The target is a globin family profile domain-containing protein from Strongyloidea.

Target sequence: MAEQEEVAKICEEYQKVADKYGLFERMFIQLFLEEEVELSVHFGLDNLKEDELRKDQRFRTHVGKFQRFLTGIMEMLSKGPDQAENIVQVLR

Starting minibinder: MSRRERRRLFRRLVEGAEESEEEFRRLIRKARRGERLSRREAERLERIMEVYAGLIAFVLLGDVDPDEEVRRRARRAVAFLIILPFQ

Computed backbone of the complex, before any changes:
Amino acid sequence: MAEQEEVAKICEEYQKVADKYGLFERMFIQLFLEEEVELSVHFGLDNLKEDELRKDQRFRTHVGKFQRFLTGIMEMLSKGPDQAENIVQVLR
Amino acid sequence: MSRRERRRLFRRLVEGAEESEEEFRRLIRKARRGERLSRREAERLERIMEVYAGLIAFVLLGDVDPDEEVRRRARRAVAFLIILPFQ
Repeated sequence: MAEQEEVAKICEEYQKVADKYGLFERMFIQLFLEEEVELSVHFGLDNLKEDELRKDQRFRTHVGKFQRFLTGIMEMLSKGPDQAENIVQVLR
Repeated sequence: MSRRERRRLFRRLVEGAEESEEEFRRLIRKARRGERLSRREAERLERIMEVYAGLIAFVLLGDVDPDEEVRRRARRAVAFLIILPFQ
């Protein structure tokens, strides 16, 4: 199957975006306010409006941490298969 | 890739994430506790991470399925990943 190759192409498209933080920020805001409102409760950020979330340091820290985590994973995966031990290290 | 190929891949990734959710939770918790994963477990975890990485890349790019139910399932899988590693 060419699934791994197709996934790599989509991840590569993402990696070419200059403002990656902006993409993650928008995704988190959409999840918090529109699709998965329970998520904001888990982070203790419920009751904040969009403008307040964008300024909130806790929110920005969570977005940044997830961005770094996922970008690191995507970079390892772009090197091809056999990244299992590297992936485990990142998760630790 | 064509639009049709992208849509097919997106749906497969959603299904893959849903099918692997319980195993993913177990493997993440094992790794975070410092327990050693077998070669099979580590390879499985890599395959699961490929699914989630691809799915999230689609969501970040806004290249998602036109069916609202499929989009909702995708976002639930993303939310699961966001919460799990940070608890």

Every structure and every effect on binding described here was predicted by computation, not measured.

## Trial 1: R6Y/R47Q

With R6Y/R47Q, the binder was predicted to bind worse than the starting design, which remained the baseline. In helix 1, R6 had formed a salt bridge with target E13, whereas tyrosine rested against target I10. Position 47, in helix 2, had no lasting target contact before or after. These contacts did not reveal which change caused the decline.

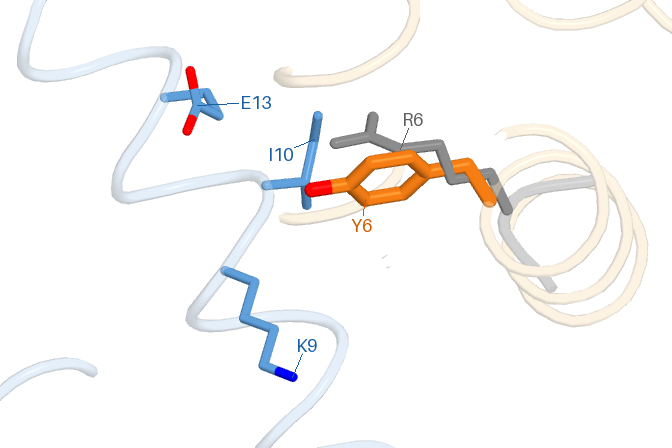
R6Y, with the old side chain in gray, the new one in orange, and target K9, I10 and E13 in blue. In every panel, a dashed line is a polar contact in that particular model; the description keeps to bonds found in a majority of the models.

## Trial 2: M1N/L60I

M1N/L60I was predicted to be damaging. The binder's N-terminal methionine had lain against target E6 and I10, and asparagine let go of both. In helix 2, I60 kept leucine's partners, the hydrophobic target residues Y14, L23, F24 and M27. Either the released terminus or isoleucine's different shape could have been responsible.

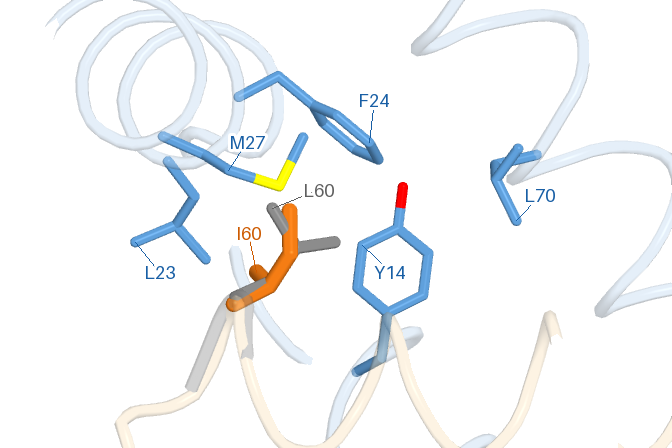
L60I among target Y14, L23, F24 and M27.

## Trial 3: L60S/R76N

Predicted binding fell with L60S/R76N. Serine still touched target L23 and F24 but no longer reached Y14 or M27, while N76 in helix 3 made fuller contact with target E36. A small polar side chain probably covered the hydrophobic patch poorly, although its effect could not be separated from that of R76N.

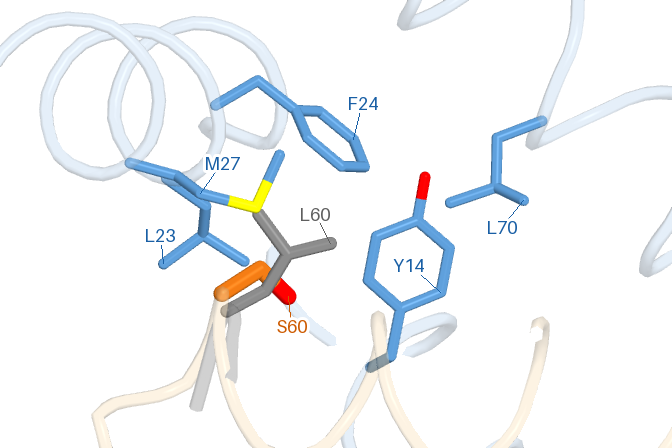
L60S with target Y14, L23, F24 and M27.

## Trial 4: A31G/E50A

A31G/E50A was predicted to bind far worse. In helix 2, E50 had spanned target Q4 and L77, and alanine kept only L77. Binder position 31 grazed target R92 either way, but a nearby backbone hydrogen bond from binder E35 to R92 disappeared. Lost reach at position 50 may have mattered, as may glycine's tendency to loosen a helix.

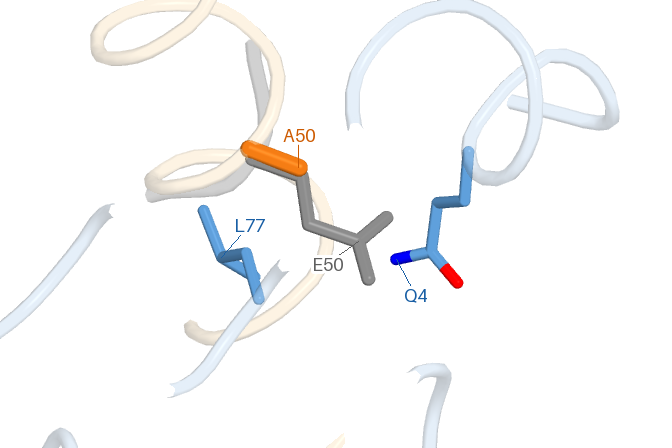
E50A beside target Q4 and L77.

## Trial 5: L13K/I28V

The helix 1 pair L13K/I28V was predicted to be very damaging. Lysine traded leucine's hydrophobic contact with target V7 for a salt bridge to E6. The smaller V28 still met target L91, and binder A57 lost touch with target C11. One reading is that an exposed salt bridge, which competes with water, could not repay the lost nonpolar packing.

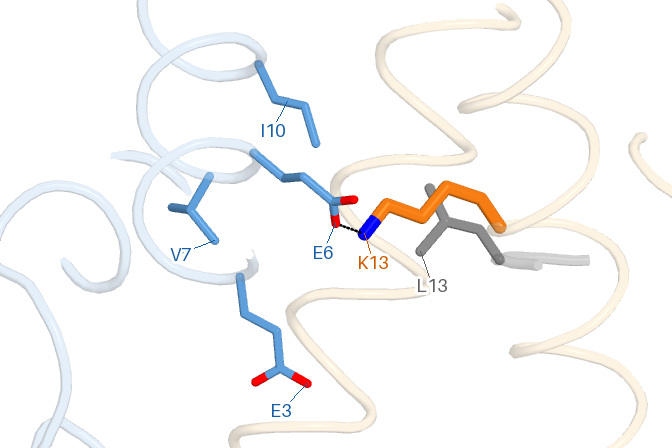
L13K near target E3, E6, V7 and I10.

## Trial 6: R75F/R76K

R75F/R76K was predicted to be advantageous, and both changes entered the baseline. In helix 3, R75 had leaned on target L31 and formed a salt bridge with target E35. Phenylalanine touched both and added Q30, while binder R71 took over the salt bridge. K76, like the arginine before it, only brushed target E36, and binder F86 picked up target F43. Broader packing with the charge pairing preserved may explain the gain, but neither change was tested alone.

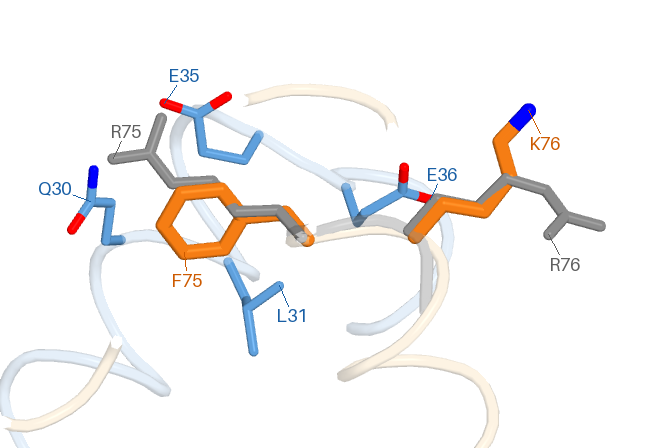
R75F/R76K alongside target Q30, L31, E35 and E36.

## Trial 7: L60R/F75H

Against the new baseline, L60R/F75H was predicted to bind much worse. Arginine left target Y14, F24 and M27, lying along V17 and L23 to bond with E13, which lost its salt bridge to binder R6. H75 kept target E35 but gave up Q30 and L31. Both changes put polar groups where hydrophobic side chains had been, a likely source of the loss.

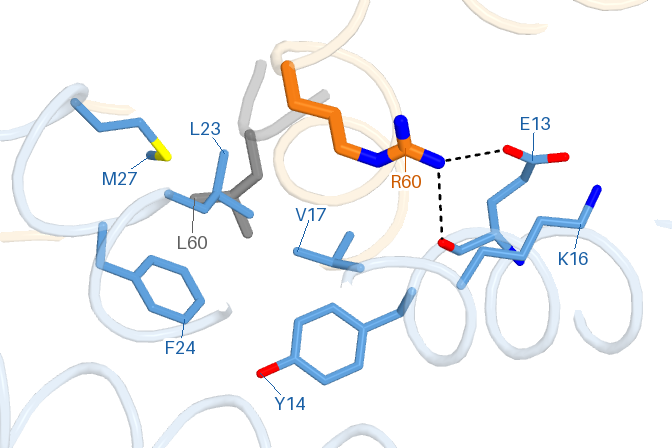
L60R with target E13, Y14, V17, L23, F24 and M27.

## Trial 8: L9G/M49H

L9G/M49H was predicted to be severely damaging. In the baseline, L9 in helix 1 touched target E6, and M49 in helix 2 nestled against target I73 and I87. The variant could not be placed reliably on the target, so there were no new contacts to interpret. Glycine may have destabilized its helix, and polar histidine may have suited the two isoleucines poorly.

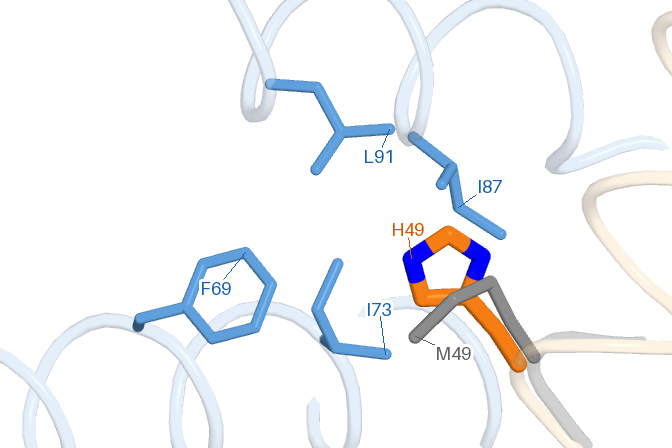
M49H with target F69, I73, I87 and L91.

## Trial 9: L60V/P85F

Predicted binding improved with L60V/P85F, which became the baseline. Valine kept all of leucine's target partners. In helix 3, P85 had made no lasting contact, whereas phenylalanine reached target K65, F66 and F69. Binder M49 also gained target F69, and binder I56 gained target F24.

An aromatic ring against two target phenylalanines is a plausible source of the gain, and removing proline may have steadied the helix. Valine's share remained unknown, since the changes arrived together.

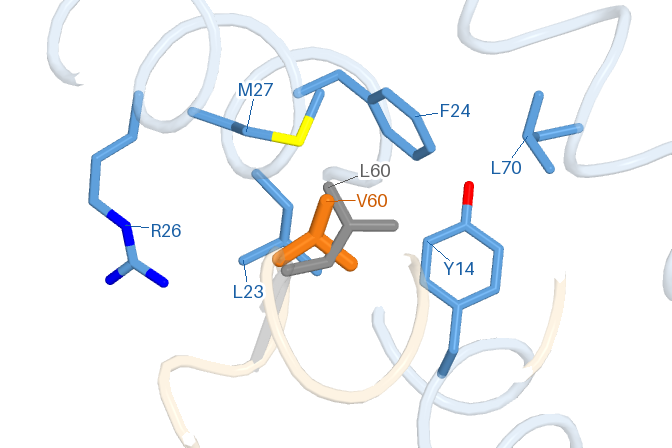
L60V among target Y14, L23, F24, R26 and M27.

## Trial 10: E35L/I56T

E35L/I56T was predicted to be tolerated, but without a gain it was not kept. Binder loop residue 35 bonded to target R92 through its backbone, which leucine could do equally well. In helix 2, T56 retained target F24 and L70 and exchanged F66 for M74. Threonine branches like isoleucine, which perhaps preserved enough of the fit.

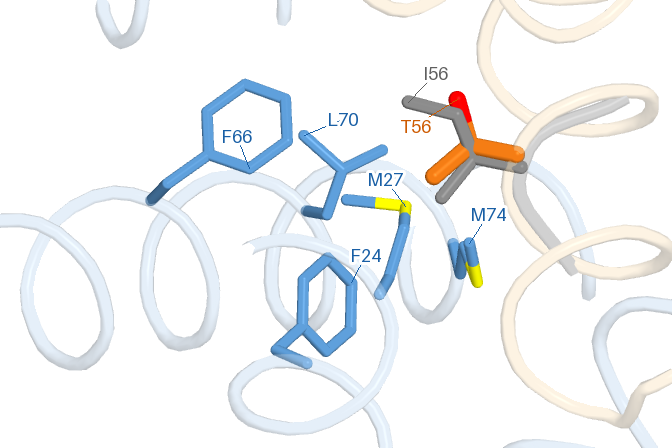
I56T amid target F24, F66, L70 and M74.

## Trial 11: R6K/E50R

R6K/E50R left predicted binding about the same, and the baseline stood. Lysine maintained the salt bridge to target E13. R50 lost glutamate's hydrogen bond to target Q4 but still lay against Q4, V7 and L77. Set beside the alanine in trial 4, this tolerated charge reversal suggested that length mattered more than charge at position 50.

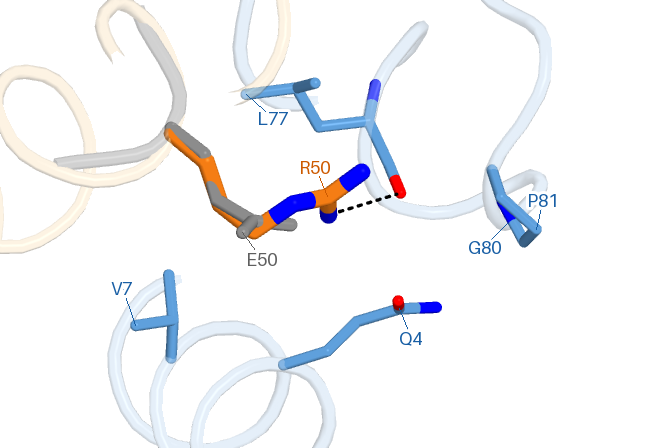
E50R beside target Q4, V7 and L77.

## Trial 12: I56V/I83M

I56V/I83M was predicted to be neutral and was not carried forward. Like threonine, V56 held target F24 and L70 while swapping F66 for M74. In helix 3, M83 met target L39 and H42 just as isoleucine had. Both sites appeared to accept a modest reshaping of a hydrophobic side chain.

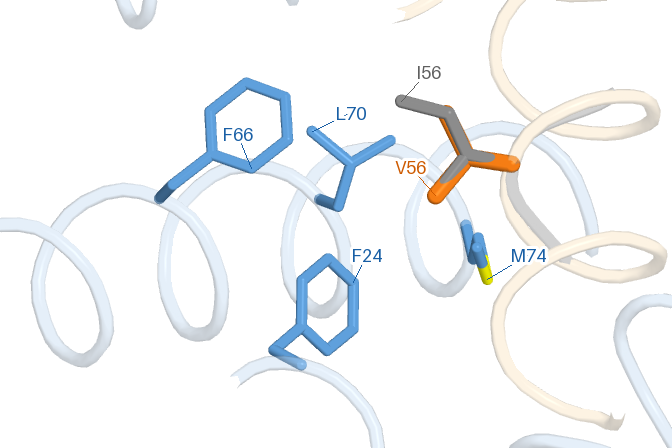
I56V with target F24, F66, L70 and M74.

## Trial 13: M49F/F58L

With M49F/F58L, the design was predicted to bind about as well as the baseline, which stayed in place. F49 kept target F69, I73 and I87 and added L91, but binder I28, R32 and L45 all lost their hold on L91. L58 preserved the contact with target I10. The ring at position 49 seemed to redistribute packing with no net benefit.

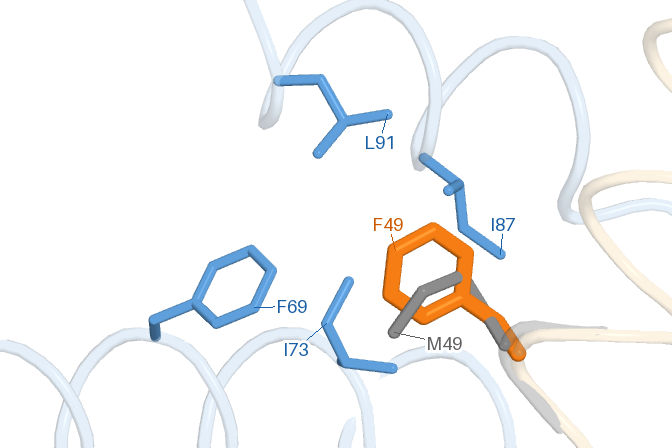
M49F against target F69, I73, I87 and L91.

## Trial 14: I28F/R47E

I28F/R47E was predicted to be tolerated, leaving the baseline unchanged. The larger F28 reached target F69 as well as L91, while binder M49 lost target I87, so gains and losses may have cancelled. R47 had only skimmed target Q4, and glutamate made no persistent contact, consistent with a peripheral position.

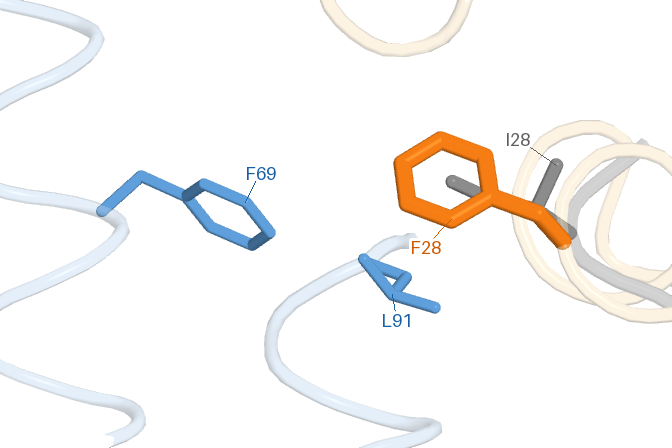
I28F next to target F69 and L91.

## Trial 15: R6K/R12K

R6K/R12K made no clear difference to predicted binding and was set aside. K6 still paired with target E13, and the salt bridge from binder position 12 moved from target E6 to E3. This acidic stretch of the target apparently accepted either positive side chain.

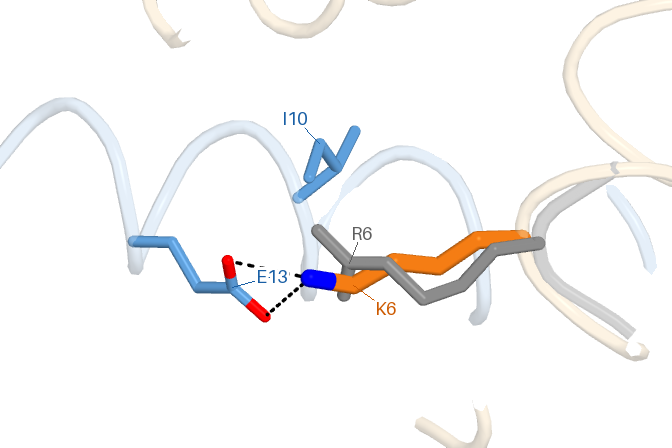
R6K near target I10 and E13.

## Trial 16: E46A/F75R

E46A/F75R was predicted to be tolerated and did not replace the baseline. In helix 2, E46 had hydrogen-bonded to the backbone of target D82, Q83 and A84, whereas alanine merely touched A84. R75 dropped target Q30 and recovered its salt bridge with target E35.

New binder contacts with target V88 and R92 may have compensated, but the E46 hydrogen bonds looked dispensable here. The result also cautioned against crediting trial 6 to phenylalanine alone.

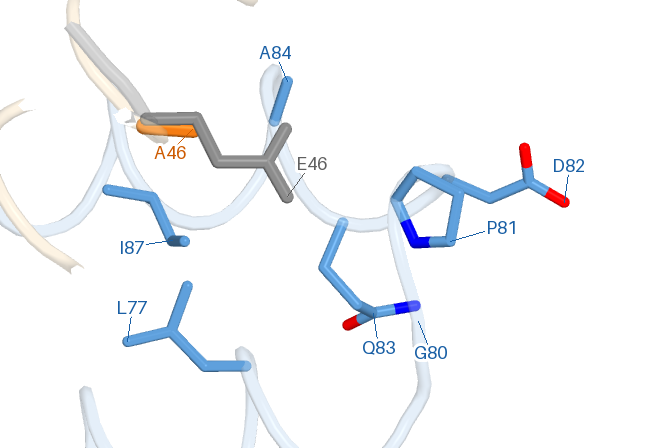
E46A facing target D82, Q83, A84 and I87.

## Trial 17: R6T/M49K

R6T/M49K was predicted to bind far worse. Threonine lost the salt bridge to target E13. K49 kept target I73 but lost F69 and I87, and binder R32 and L45 came away from target L91. Placing a charge among hydrophobic residues is costly, and that explanation would fit the results with histidine and phenylalanine, although position 49 was never changed alone.

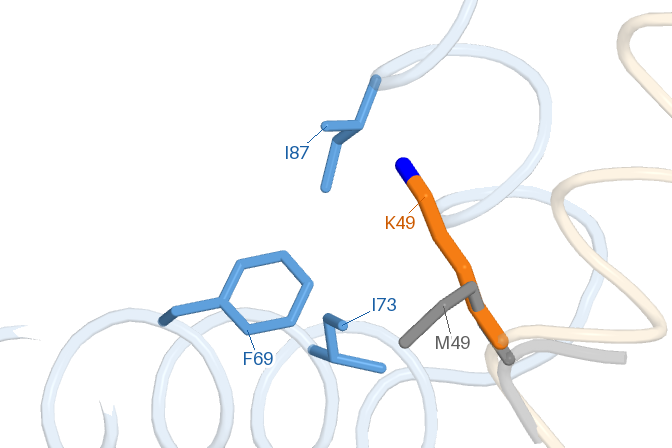
M49K with target F69, I73 and I87.

## Trial 18: R6F/I56V

Predicted binding held roughly level with R6F/I56V, and the baseline was retained. F6 made no stable target contact, and V56 again traded target F66 for M74. The salt bridge to target E13 thus seemed expendable, pointing to M49K as the likelier cause of the previous trial's loss.

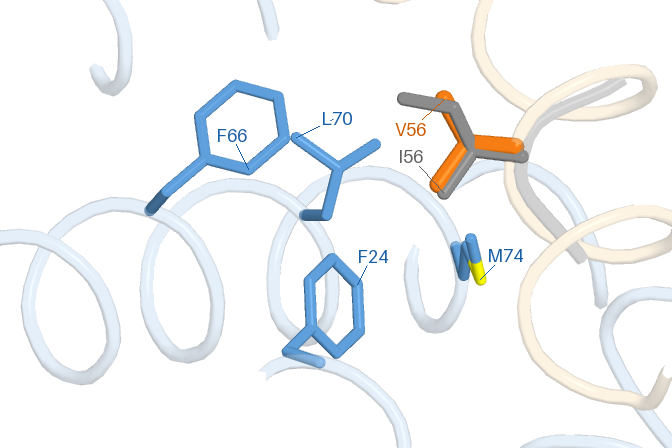
I56V surrounded by target F24, F66, L70 and M74.

## The final design

The best design came from trial 9. It carried L60V/R75F/R76K/P85F and was predicted to bind far better than the start, with a confidently modelled interface.

Final sequence: MSRRERRRLFRRLVEGAEESEEEFRRLIRKARRGERLSRREAERLERIMEVYAGLIAFVVLGDVDPDEEVRRRAFKAVAFLIILFFQ

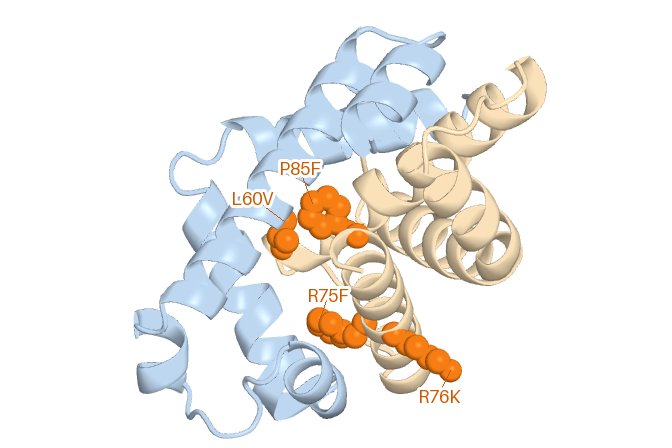
The final complex, with the target in pale blue, the binder in pale orange, and side chains that differ from the start as orange spheres.

## What this target wants from a binder

The predictions favored hydrophobic coverage by binder helices 2 and 3. Position 49 suited methionine or phenylalanine against target F69, I73 and I87. Position 60 suited valine or leucine against target Y14, L23, F24 and M27, though isoleucine appeared in a losing pair. The improved designs placed binder F85 against target F66 and F69, and binder F75 against target Q30 and L31, where arginine remained a workable alternative. Because changes came in pairs, these individual preferences are inferences.

Elsewhere, the predictions favored a nonpolar residue at binder position 13, facing target V7, and a long side chain of either charge at 50. Position 56 accepted isoleucine, valine or threonine, and the polar contacts from positions 6 and 46 could be given up in some pairings. The changes to avoid were polar or charged residues at 49 and 60, probably glycine within helix 1, and trading hydrophobic packing for a new salt bridge.